Target, an mRNA interferase: MKKGDVYEVFLDPTLGSEQSGRRPAVIISGDLANTNLNTVIVVPFTTKLKKYHNNLILNPNKKNGLSKKSEAMPIHIRSLAKERLKVKIGTLTVSEMNKIIDGLEKIIKY

Starting antibody Fv: VH: QVQLVQSGAEVKKPGASVKVSCKASGYTGGNLVFHWVRQAPGQGLEWMGRILWVISLIKYAPRLQDRVTMTRDTSTSTVYMELSSLRSEDTAVYYCARRNILHPEKGDVWGQGTTVTVSS VL: DVVMTQSPLSLPVTLGQPASISCKSSQSFDSEYDLDLFNWFQQRPGQSPRRLIYKVSNRLSGVPDRFSGSGSGTDFTLKISRVEAEDVGVYYCMQALGNPDTFGQGTRLEIK

This is the structural model for those sequences.
Amino acid sequence: MKKGDVYEVFLDPTLGSEQSGRRPAVIISGDLANTNLNTVIVVPFTTKLKKYHNNLILNPNKKNGLSKKSEAMPIHIRSLAKERLKVKIGTLTVSEMNKIIDGLEKIIKY
Amino acid sequence: QVQLVQSGAEVKKPGASVKVSCKASGYTGGNLVFHWVRQAPGQGLEWMGRILWVISLIKYAPRLQDRVTMTRDTSTSTVYMELSSLRSEDTAVYYCARRNILHPEKGDVWGQGTTVTVSS
Amino acid sequence: DVVMTQSPLSLPVTLGQPASISCKSSQSFDSEYDLDLFNWFQQRPGQSPRRLIYKVSNRLSGVPDRFSGSGSGTDFTLKISRVEAEDVGVYYCMQALGNPDTFGQGTRLEIK
């Protein structure tokens, strides 16, 4: 499991308004943490496009492994037990990863 | 019920450093942002910076960025603010505050404040 | 830095009467997204601050309906329709448009 890897993940059970269900998610945690911890940090995708300002929207392709046009949802960033990451389906580019991080910075303003 | 408990008051000499802790109880998921705000005696509020809990995504106030370090320890649910090269004008009450980005309507949880006195 | 300028800085009010606090920003809040970044805070004597109003006009849970916020552009107002003894304290506006986040100087509300 490496930073930028896209996995099919199970998000249930959830707490409160956390995004739920089975869906693709990208690993955004660093590889030292990914190797040494029982959890990884992910940003999930949705096919119900919200088109929020600054969210990354991707068309499916062979590299990213998505089956449909999808929006990365940084507001739903979550730590997951590695057992919830089932199948690696692809990877994102560095530029795509940077856009997700930029989106995170905008939503965490005080 | 969520609480933030800060470390106790400190007295420091100029040039020293101080590290204030802020321990969170309750939920510490990936959607929490911690802010540090200070208030000098008789003065207003000054924002120092913020840290996103899950990935240590940090923003410092530019005026302090060379002297302030924010960290967190997931195993103890604690955030830290360290201020170095202390000056008398750093005498203040230092607050931590926590906001859940998924629930802005629920507001913030604030620590009780930590008094730091810098005197010779 | 975005400068937030409050007036008045001292506000003595008779119990039961209205109060109004103005906040002017050196930078305009031009969009709905900018307005999400404007807040009011309250600090009661001897206590930690608390957020009172978010997104210009939205009261946080537990904030009485006698508090209201309004404004756009560079001009914002906090109103208390009927001041009560528990309202004594210092009120701060706050922006997160730029880095750093900044607060106004504070308005000290006191009962006459």

The site centres on the target's C-terminus, where a helix carrying L104, I107 and I108 runs out into K109 and Y110. The Fv also reaches the target's strand residue I41 and loop residues I75 and I77. Binder residues are labelled VH or VL and numbered sequentially along each chain. Nothing here is measured at the bench: every structure and every effect on binding is computed.

## Step 1: VH G30D and VH N31H

After VH G30D and VH N31H in CDR-H1, the predicted affinity is much higher than that of the starting sequence. The old glycine has no stable partner, and the asparagine only grazes target I75 and I77. Now VH D30 lies against target R78 and S79 and hydrogen-bonds to the S79 backbone, while VH H31 meets target E18 and bonds to the I77 backbone.

This anchoring seems to outweigh placing the aspartate near negatively charged target E18 and losing the bond from VH R50 to the target I108 backbone. Neither edit can be credited alone. Both enter the parent sequence.

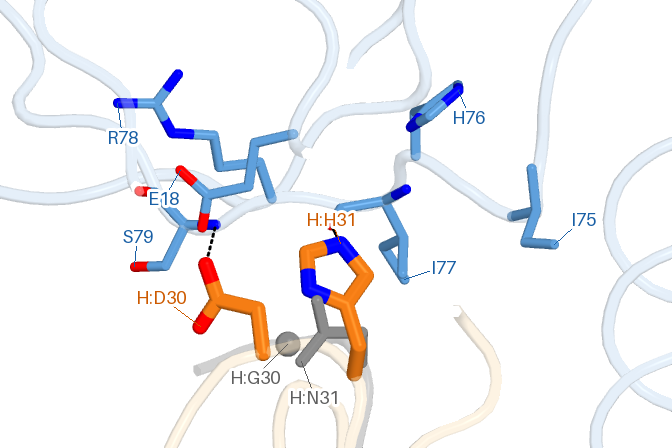
VH G30D and VH N31H beside target E18 and I75 to S79, with old side chains gray, new ones orange and target residues blue. These views use one predicted model apiece and draw its polar contacts as dashes; the discussion ignores those that don't recur across predictions.

## Step 2: VH I55T and VL L97W

Edited by VH I55T and VL L97W, the binder is predicted to bind much less strongly. In the parent sequence, VH I55 in CDR-H2 rests on target I28 and I41, and the backbone of VL L97 in CDR-L3 bonds to target K109. The variant cannot be placed reliably, so its contacts offer no explanation. Threonine may be too polar for the isoleucine patch, or tryptophan too bulky. Both edits are dropped.

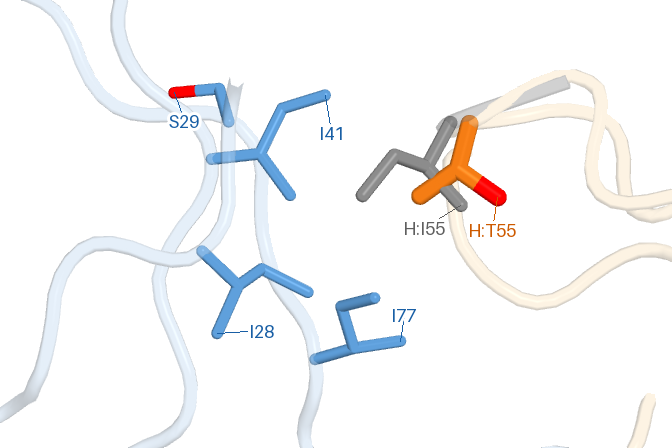
VH I55T with target I28, S29, I41 and I77.

## Step 3: VH I101M

Given VH I101M, the variant is expected to roughly equal the parent sequence in binding. This CDR-H3 side chain keeps target I107 but trades I75 and I108 for L104. VH H31 also leaves target E18, and VH R50 loses a salt bridge to target E105. Flexible, nonpolar methionine plausibly covers the helix about as well as isoleucine. The edit is not kept.

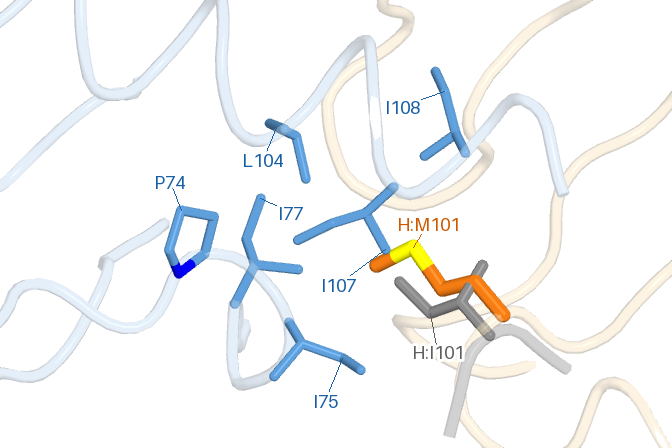
VH I101M among target I75, L104, I107 and I108.

## Step 4: VL D36R

With VL D36R in place, the modelled binder appears to outbind the parent sequence. The CDR-L1 aspartate hardly reaches target Y110, whereas arginine lies against it. Y110 ends the target chain, so a positive charge may also suit its terminal carboxylate, though no salt bridge is seen. The gain comes although VH H31, R50 and I101 lose contacts with target E18, E105 and I75, respectively. The edit is carried forward.

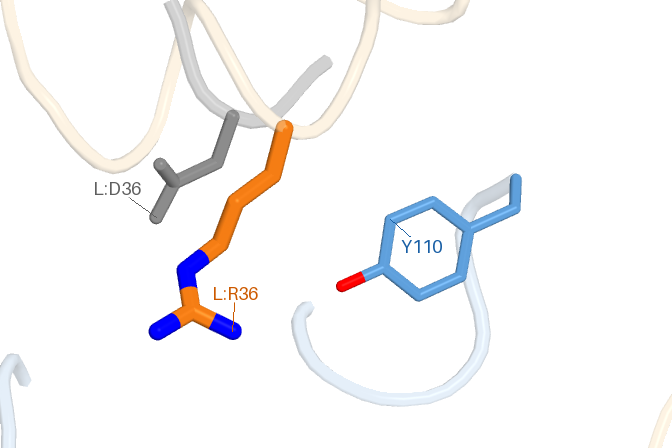
VL D36R next to target Y110.

## Step 5: VH I101T and VL R36T

After VH I101T and VL R36T, the computed affinity is far lower. The isoleucine covers target I107 and I108 in the parent sequence, and the arginine meets target Y110. Short, polar threonines may fail to fill these spaces, but there is no trustworthy structure to confirm this or divide the blame. The parent sequence stands.

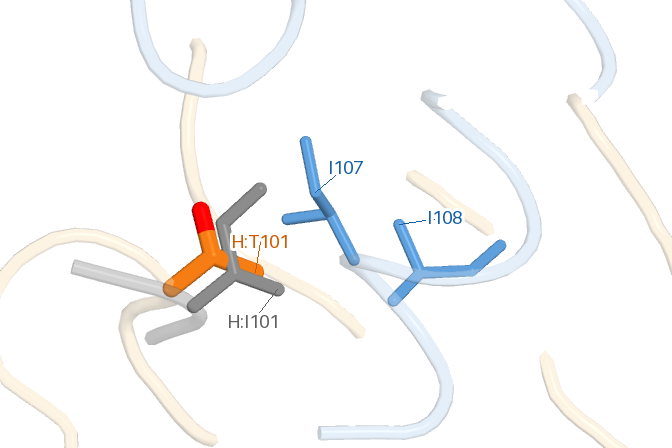
VH I101T with target I107 and I108.

## Step 6: VH H31W and VH L57M

If the binder takes VH H31W and VH L57M, it is predicted to bind far less strongly. Tryptophan spreads over target I75, H76 and I77 but lacks the histidine's hydrogen bonds to the I75 and I77 backbone. Neighbouring VH D30 also loses its hold on target R78 and S79. In CDR-H2, methionine keeps the leucine's contacts with target L104, E105 and I108. That points to the large ring disturbing CDR-H1, although the edits are not separated. Neither is retained.

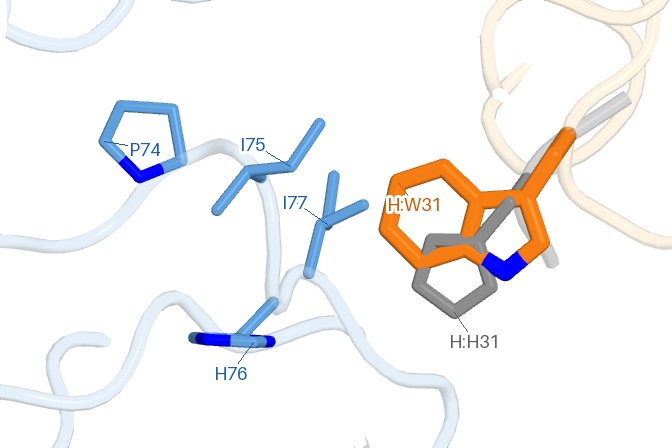
VH H31W alongside target P74, I75, H76 and I77.

## Step 7: VH I101M

Given VH I101M again, now alongside VL R36, the variant is expected to bind about as well as the parent sequence. Methionine keeps target I107 and I108 and adds L104, while VH L57 picks up the target's own I101. Touching more of this hydrophobic surface brings no evident benefit, and isoleucine stays.

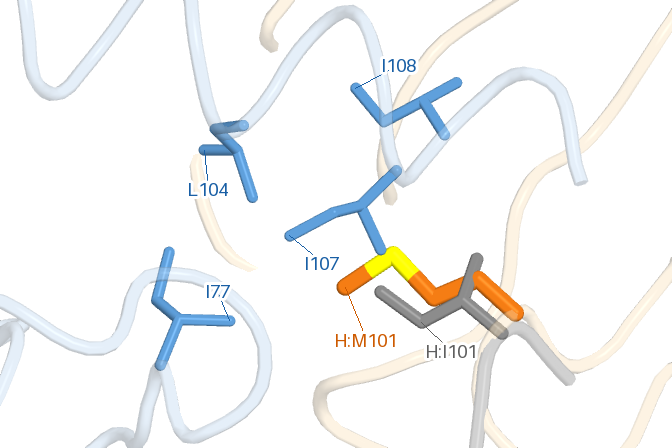
VH I101M with target I77, L104, I107 and I108.

## Step 8: VH L57G

With VH L57G in place, the binder falls far below the parent sequence in predicted binding. Leucine lies across target L104, E105 and I108, while glycine makes no lasting contact. VH K59 also loses a salt bridge to target E105, and a new contact between VH V54 and target S79 does not compensate. The likely cost is an uncovered hydrophobic helix face, perhaps with a looser CDR-H2. The edit is discarded.

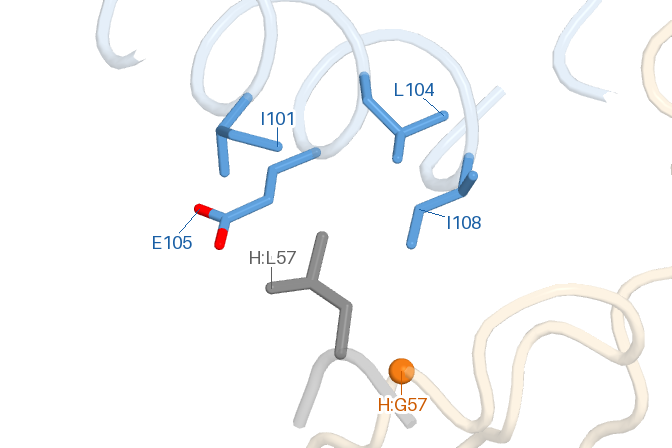
VH L57G facing target I101, L104, E105 and I108.

## Step 9: VL L97V

After VL L97V, the predicted affinity is about the same. Leucine and valine both hydrogen-bond to target K109 through their own backbone, which probably explains why shortening the side chain matters little. That tolerance need not extend to the tryptophan of step 2. The parent sequence keeps leucine.

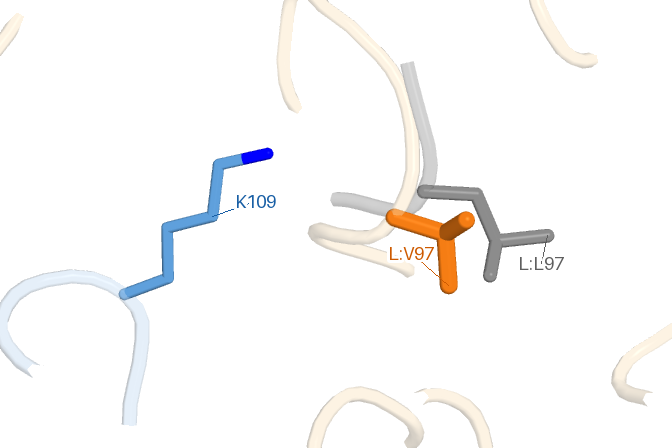
VL L97V beside target K109.

## Step 10: VL L37Y

Edited by VL L37Y, the binder is predicted to bind more strongly. The CDR-L1 leucine touches target K109 and Y110. Tyrosine stays against K109 and adds a hydrogen bond to the target K106 backbone, which a leucine side chain cannot make.

The surroundings shift too. VH H35 meets target Y110, and VH R50 touches target K109 and regains its salt bridge to E105. Meanwhile VL Y33 gives up target K106, including its own backbone bond there, and VL R36 leaves target Y110. The benefit may therefore come from the whole rearrangement. The edit joins the parent sequence.

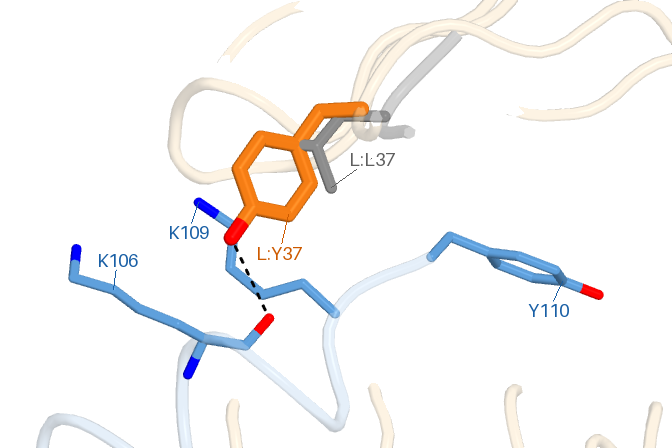
VL L37Y with target K106, K109 and Y110.

## Step 11: VH V33W and VL Y37E

Given VH V33W and VL Y37E, the variant is expected to fall far short of the parent sequence in binding. The CDR-H1 valine sits against target I108, and the tyrosine engages target K106 and K109. No dependable binding geometry emerges for the variant, so crowding by tryptophan and loss of the tyrosine's reach are only possibilities. Both edits are set aside.

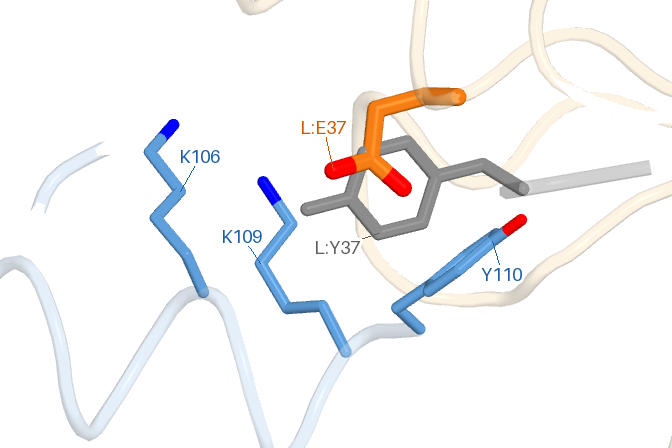
VL Y37E near target K106, K109 and Y110.

## Step 12: VH V33Y

With VH V33Y in place, the modelled binder appears to underperform the parent sequence by a wide margin. Tyrosine keeps the valine's contact with target I108 and adds a bond to its backbone. VH R99, VL R36 and VL Y37 also gain interactions with target Y110. However, VH H31 loses its bond to target I75, VH H35 leaves target Y110, and the VH R50 salt bridge breaks. A large ring here probably displaces its neighbours, which would also fit step 11. Valine stays.

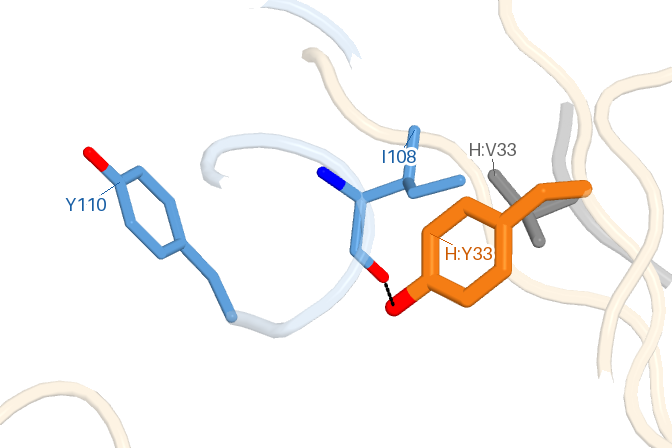
VH V33Y with target I108 and Y110.

## Step 13: VH D30Y and VH D108I

After VH D30Y and VH D108I, the computed affinity is much lower. VH Y30 still touches target R78 and S79 but lacks the bond to the S79 backbone. In CDR-H3, the new isoleucine likewise touches target Y110 without the aspartate's hydrogen bond. VH I55 gains target I77. Nonpolar contact seems a poor substitute for these bonds, though either edit could dominate. Neither is kept.

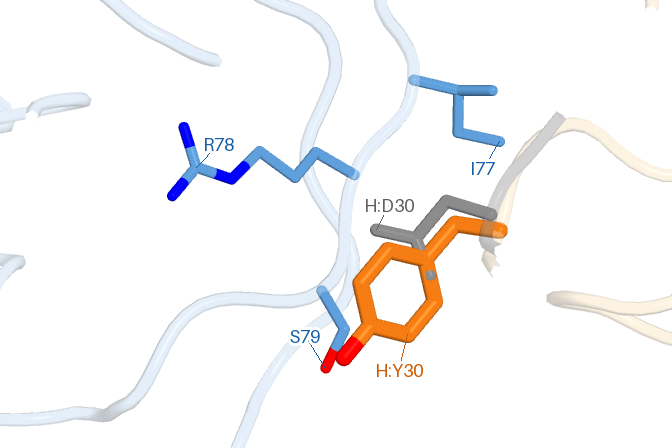
VH D30Y beside target I77, R78 and S79.

## Step 14: VH R99Q

If the binder takes VH R99Q, it is predicted to bind far less strongly. The CDR-H3 arginine hydrogen-bonds to the backbone of target I107, I108 and K109 and leans on Y110. Glutamine only brushes this stretch, and the VH R50 salt bridge to target E105 disappears. A helix's C-terminal end exposes carbonyl oxygens, which likely suit long, positive arginine better than shorter, neutral glutamine. The edit is dropped.

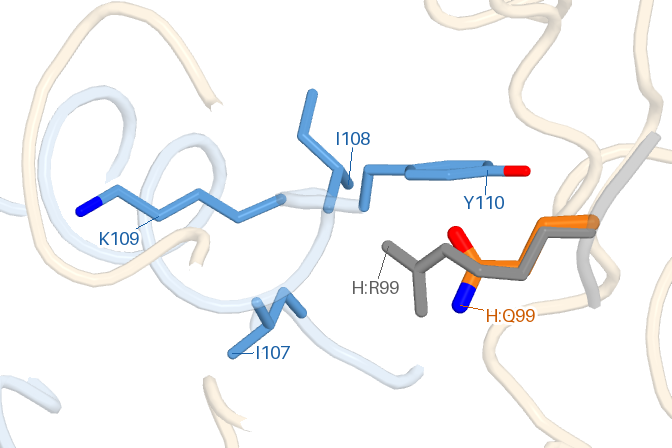
VH R99Q with target I107, I108, K109 and Y110.

## Final sequence and target preferences

The best design is that of step 10, carrying VH G30D, VH N31H, VL D36R and VL L37Y. Its predicted binding is far better than the starting sequence's, and its interface is modelled with confidence.

Final Fv: VH: QVQLVQSGAEVKKPGASVKVSCKASGYTGDHLVFHWVRQAPGQGLEWMGRILWVISLIKYAPRLQDRVTMTRDTSTSTVYMELSSLRSEDTAVYYCARRNILHPEKGDVWGQGTTVTVSS VL: DVVMTQSPLSLPVTLGQPASISCKSSQSFDSEYDLRYFNWFQQRPGQSPRRLIYKVSNRLSGVPDRFSGSGSGTDFTLKISRVEAEDVGVYYCMQALGNPDTFGQGTRLEIK

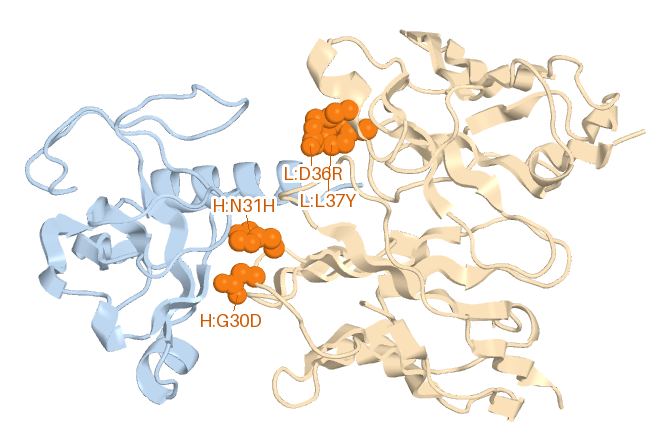
The whole final complex, with the target pale blue, the binder pale orange and side chains that differ from the start as orange spheres.

The predictions favor a binder that hydrogen-bonds to the target's exposed backbone: arginine at VH 99 for the helix end, tyrosine at VL 37 for K106, and the aspartate and histidine pair at VH 30 and 31 for the stretch from I75 to S79. Near target Y110, they favor arginine over aspartate at VL 36 and, less certainly, a hydrogen-bonding aspartate at VH 108.

They also favor aliphatic cover for the target's hydrophobic surface, with leucine at VH 57, compact valine at VH 33, isoleucine or methionine at VH 101, and probably isoleucine at VH 55. VL 97 works through its backbone and accepts leucine or valine.

The clearest things to avoid are glycine at VH 57, glutamine at VH 99 and a large aromatic at VH 33. Paired edits also cast doubt on bulky rings at VH 30 and 31 and on threonine at the hydrophobic positions. Added contact is not favored where it unsettles the surrounding polar anchors without replacing them.